# A nanobody against a mycobacterial M41 peptidase domain

The starting design is a 123-residue nanobody that sits across several helices and an N-terminal loop of its target, a peptidase M41 domain-containing protein from Mycobacteriaceae. All structures and outcomes here are computed predictions, not laboratory measurements.

Target sequence: MVNRHKQVDNITAEDLAVAFHEAGHAVAAVLFGGRVRKAVLGDDPRVDCDVMLERHCAAITYSGPWAEARLVHGRRPGPRELHRVLAGTSDDEALCAAGGPAAAVGVVALLERCWPAVERVAVELLVSGQVGHAEICTALGLSDEGGPGSFELACIRSGLRGVS

Starting design: QVQLQESGGGLVQPGGSLRLSCAASGFTFRILLEYWVRQAPEKGLEWVSTIMDYGGTIYYKDSVKGRFTVSRDNAKNTLYLQMNSLKPEDAAQYYCAKVELIDKDSYRLETSRGQGTQVTVSS

Residues are numbered sequentially along each chain, not by an antibody scheme. The binder's L32, L33 and V99 gather around target L16, while its Y35 and T111 hydrogen-bond to the target stretch from N10 to A13. In CDR2, M52 meets target F20 and E119, and Y59 lies along the helix bearing E119. In CDR3, Y107 and L109 rest on target V72.

## 1. Y to W at position 59 and K to E at position 104

Binder Y59 hydrogen-bonds to target E119 and lies against E119, R120 and V123, whereas binder K104 has no steady partner. Per the model, the pair of edits probably impairs recognition of the target. The starting design remains the reference, the best design so far, on which each new one is built.

No reliable pose emerges. Tryptophan is larger and lacks the tyrosine hydroxyl, which could explain the loss, but the charge reversal at position 104 may also contribute.

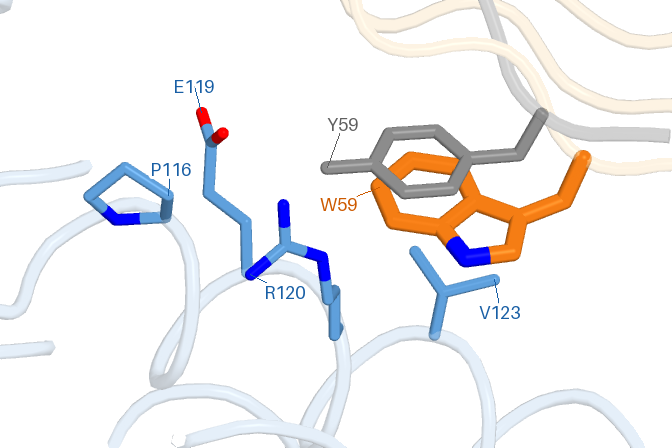
Y to W at position 59, with the old side chain gray, the new one orange, and target P116, E119, R120 and V123 blue. Dashes in these pictures mark polar contacts in a single prediction; only those that persist from model to model count as bonds in the text.

## 2. V to P at position 99 and T to D at position 111

Binder V99 touches target A13 and L16, and binder T111 hydrogen-bonds to the backbone of target I11 and A13. Carrying both edits, the modelled complex appears less stable than the reference, and the pair is set aside.

The binder's placement becomes uncertain. Proline removes a backbone NH and might distort the base of CDR3, though this design alone cannot separate the edits.

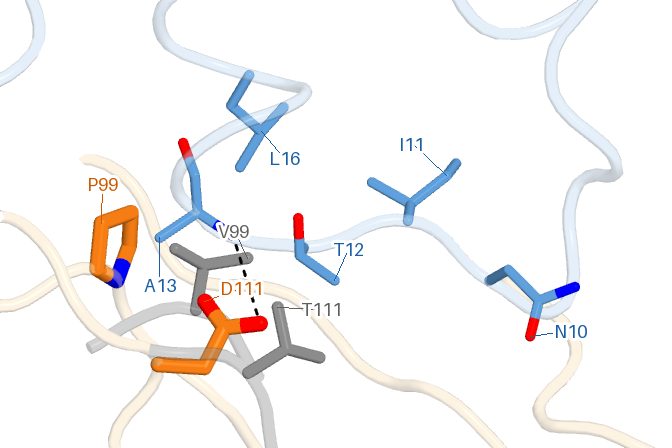
V to P at position 99 and T to D at position 111, with target N10 to A13 and L16.

## 3. T to D at position 111

Here only the threonine that bonds to the backbone of target I11 and A13 changes. When aspartate is introduced, the predicted complex is much tighter, and this design becomes the reference.

Binder D111 keeps a hydrogen bond to the backbone of target A13 and rests against T12. A13 lies at the start of a helix, where free backbone NH groups commonly favor a negative charge, so the carboxylate probably suits this spot. The result also points to proline as the liability in the previous design.

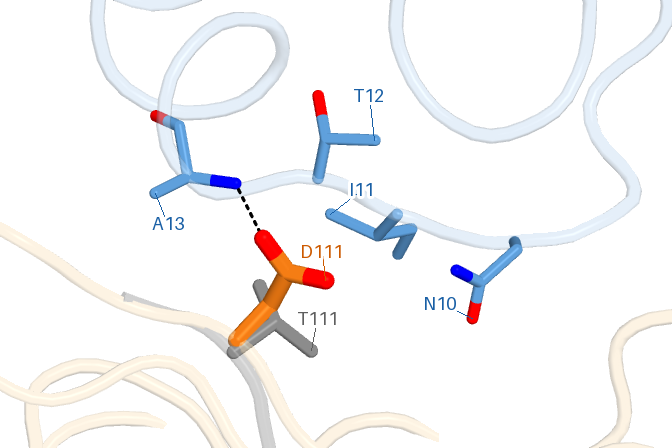
T to D at position 111, with target N10, I11, T12 and A13.

## 4. Y to F at position 35

In the reference, Y35 of CDR1 leans on target I11 and hydrogen-bonds to its backbone. The phenylalanine variant is predicted to bind about as strongly as the reference, which keeps its tyrosine.

Binder F35 still contacts target I11 but has no hydroxyl. The hydrogen bond seems to add little, perhaps because it only replaces one made with water.

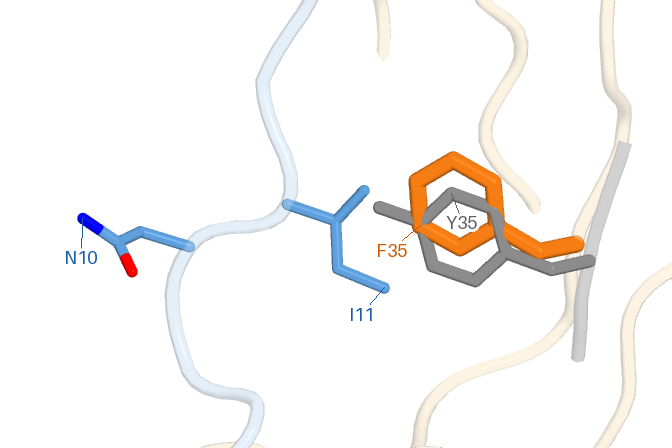
Y to F at position 35, with target N10 and I11.

## 5. L to F at position 33

L33 of CDR1 sits against target L16. Against the reference, phenylalanine likely loses on predicted binding by a wide margin, and it is dropped.

The model finds no dependable placement for this design. Both residues are hydrophobic, so the probable problem is shape: a broad, rigid ring may not fit where leucine does.

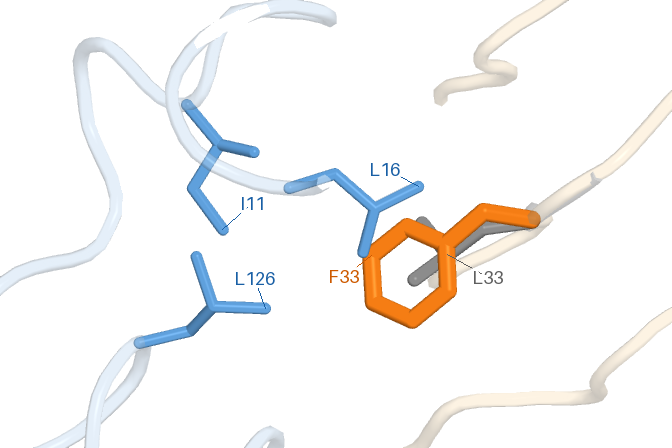
L to F at position 33, with target I11, L16 and L126.

## 6. D to Q at position 105

D105 of CDR3 hydrogen-bonds through its own backbone to target R84. Applied to this binder, the edit is predicted to be detrimental to binding, so aspartate stays.

Binder Q105 makes the same backbone bond, leaving the loss unexplained by contacts. One possibility is that aspartate's charge attracts the arginine at a distance.

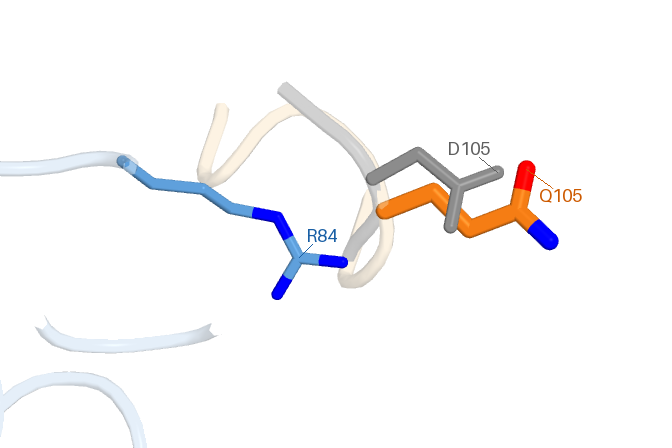
D to Q at position 105, with target R84.

## 7. Y to N at position 54 and V to I at position 99

Y54 of CDR2 has no lasting target contact in the reference, while V99 of CDR3 touches target A13 and L16. Per the model, these edits probably enhance recognition, and both enter the reference.

Binder N54 also lacks a steady partner, but I99 keeps valine's contacts and reaches target I11 and T12. Its extra carbon plausibly fills spare room, although neither edit is tested alone and the gain belongs to the pair.

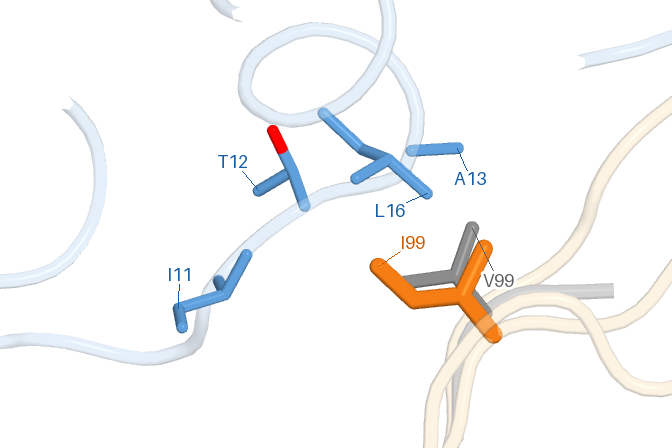
V to I at position 99, with target I11, T12, A13 and L16.

## 8. D to H at position 111

Binder D111 rests on target T12 and bonds to the backbone of A13. With histidine, the computed complex appears far less stable than the reference, and aspartate is retained.

The pose is too uncertain to read. A bulkier, mostly neutral ring is presumably a poor substitute for a carboxylate at the start of a helix.

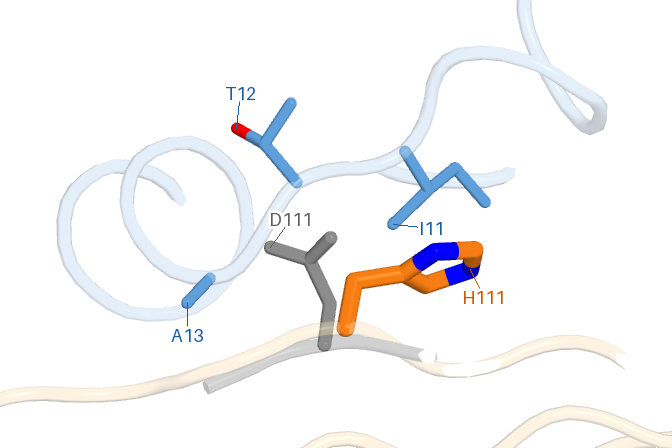
D to H at position 111, with target I11, T12 and A13.

## 9. L to M at position 33

Binder L33 still contacts target L16. When methionine takes its place, the complex is predicted to be tighter, and the edit is carried forward.

Binder M33 keeps target L16 and extends to L126. An unbranched, flexible chain can probably thread into space that leucine does not reach and that phenylalanine's ring cannot fit.

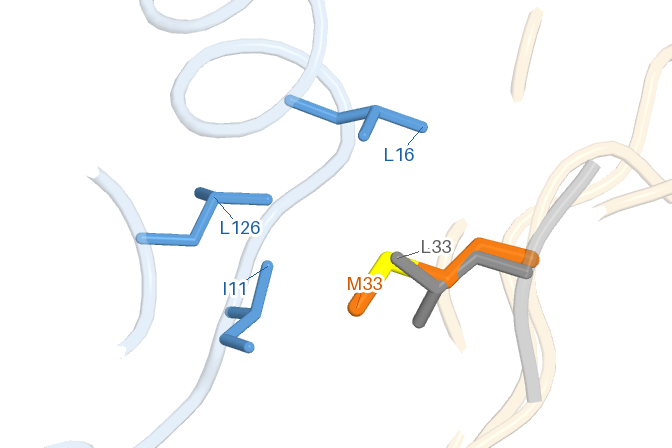
L to M at position 33, with target I11, L16 and L126.

## 10. M to Y at position 52

M52 of CDR2 lies against target F20, E119 and V123. The tyrosine variant is expected to bind far less strongly than the reference and is discarded.

Binder Y52 touches the same residues, but the pose shifts. Binder Y59 loses its hydrogen bond to target E119 and its packing against E119 and R120. The stiff ring seems to find room at its neighbor's expense.

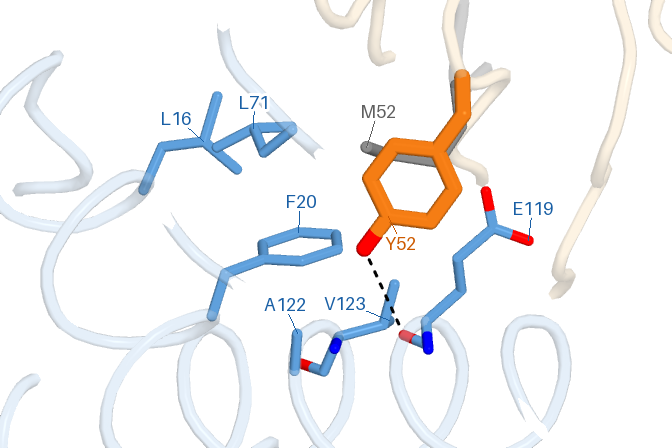
M to Y at position 52, with target residues including F20, E119 and V123.

## 11. M to F at position 52 and D to H at position 111

Binder M52 meets target F20, E119 and V123, while binder D111 engages target T12 and A13. Against the reference, this combination likely loses heavily on modelled binding, and neither edit is kept.

Binder F52 retains methionine's partners, but H111 only grazes target I11 and A13. Binder W47 gains target V123, while binder L32 loses target L71. The hydrogen bonds from binder Y35 and Y107 to target I11 and H73, respectively, also disappear. Histidine is already very costly alone in design 8, so phenylalanine's own effect is unknown.

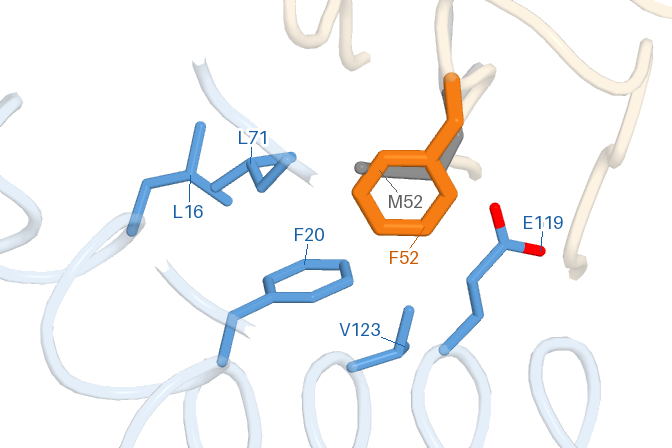
M to F at position 52, with target L16, F20, L71, E119 and V123.

## 12. I to M at position 99

In the current reference, binder I99 nestles against target I11, A13 and L16. Methionine here is predicted to be detrimental to binding, and isoleucine stays.

Binder M99 keeps those partners and adds target T12, and binder L101 gains target V72. However, binder Y35 parts from target I11, and binder L32 from target L71. The longer chain may unsettle the surrounding packing, outweighing the new contacts.

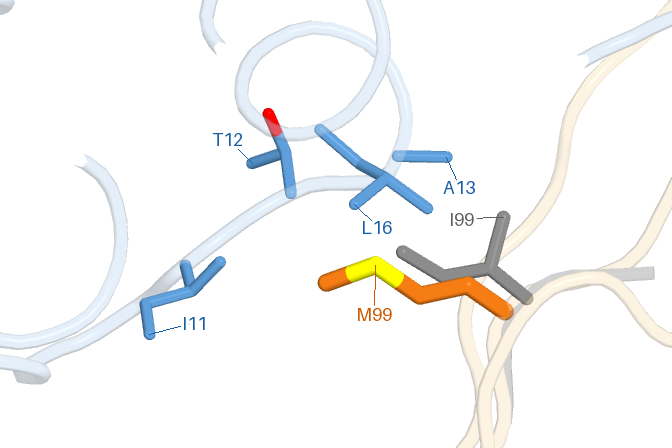
I to M at position 99, with target I11, T12, A13 and L16.

## 13. L to W at position 32

L32 of CDR1 bridges target L16 and L71. Per the model, tryptophan probably impairs recognition severely, and the reference is unchanged.

No trustworthy arrangement of the complex results. The indole is likely too large for the space between these target leucines.

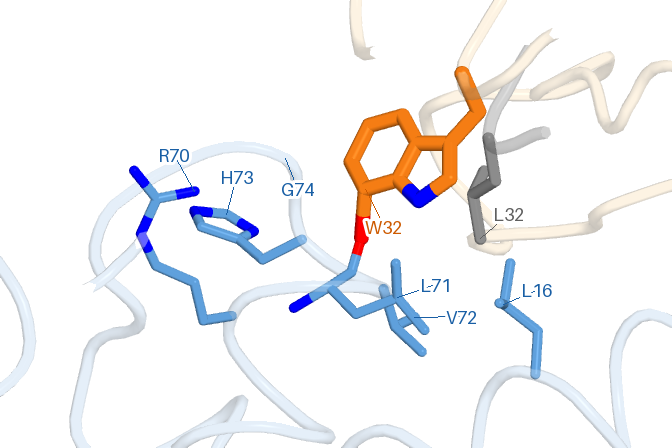
L to W at position 32, with target L16 and R70 to G74.

## 14. D to L at position 111

Binder D111 touches target T12 and hydrogen-bonds to the backbone of A13. Carrying leucine, the predicted complex appears less stable than the reference, so the edit is not adopted.

Binder L111 lies against target I11 and T12 without a hydrogen bond. Binder L32 loses target L71, and binder Y35 and Y107 lose their hydrogen bonds to the target. Leucine resembles aspartate in shape, which suggests that polarity and charge are what matter here.

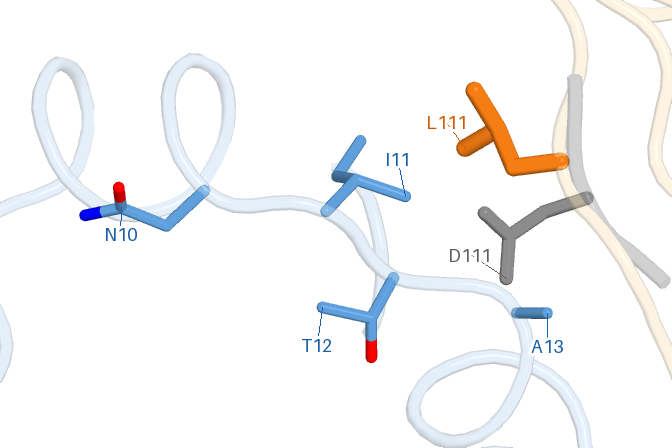
D to L at position 111, with target N10, I11, T12 and A13.

## 15. E to T at position 100

E100 of CDR3 makes no persistent contact with the target. When threonine is introduced, predicted binding is essentially no different, and the reference stands.

Binder T100 is likewise unengaged, which probably explains the tolerance. The hydrogen bond between binder Y107 and target H73 is lost at no evident cost.

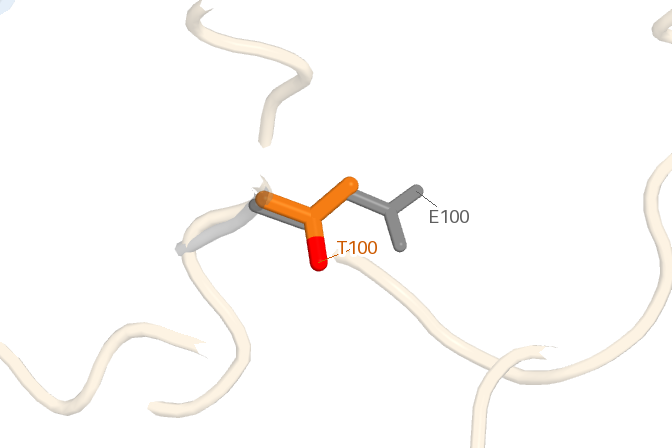
E to T at position 100, with no target residue near enough to be drawn.

## The resulting design

The best design overall is design 9, predicted to bind far better than the start. It carries L to M at position 33, Y to N at position 54, V to I at position 99 and T to D at position 111, and its interface is modelled with confidence.

Final sequence: QVQLQESGGGLVQPGGSLRLSCAASGFTFRILMEYWVRQAPEKGLEWVSTIMDNGGTIYYKDSVKGRFTVSRDNAKNTLYLQMNSLKPEDAAQYYCAKIELIDKDSYRLEDSRGQGTQVTVSS

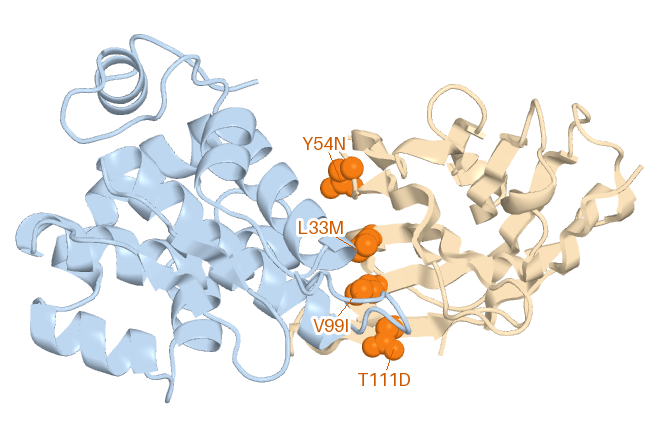
The whole final complex, with the target pale blue, the binder pale orange, and side chains that differ from the start as orange spheres.

## What the target wants from a binder

The predictions most clearly favor aspartate at binder position 111, facing the start of the target helix at A13. Threonine, leucine and histidine all fare worse. Around target L16, they favor closely fitted, nonaromatic hydrophobic side chains on the binder: leucine at 32, methionine at 33 and isoleucine at 99, the last supported only together with asparagine at 54.

Along the target helix bearing E119 and V123, the preferred binder has a flexible methionine at 52 and a hydrogen-bonding tyrosine at 59. Near target R84, aspartate is preferred to glutamine at binder position 105. Binder position 35 accepts a ring without the hydroxyl, and 100 accepts threonine. Binder R30, L45, W47, T57, Y107 and L109 also contact the target, but their alternatives are untested.

The predictions argue against methionine, and probably proline, at binder position 99. They weigh heavily against the aromatic replacements tried singly at 32, 33 and 52, where fit appears to matter more than added hydrophobic bulk.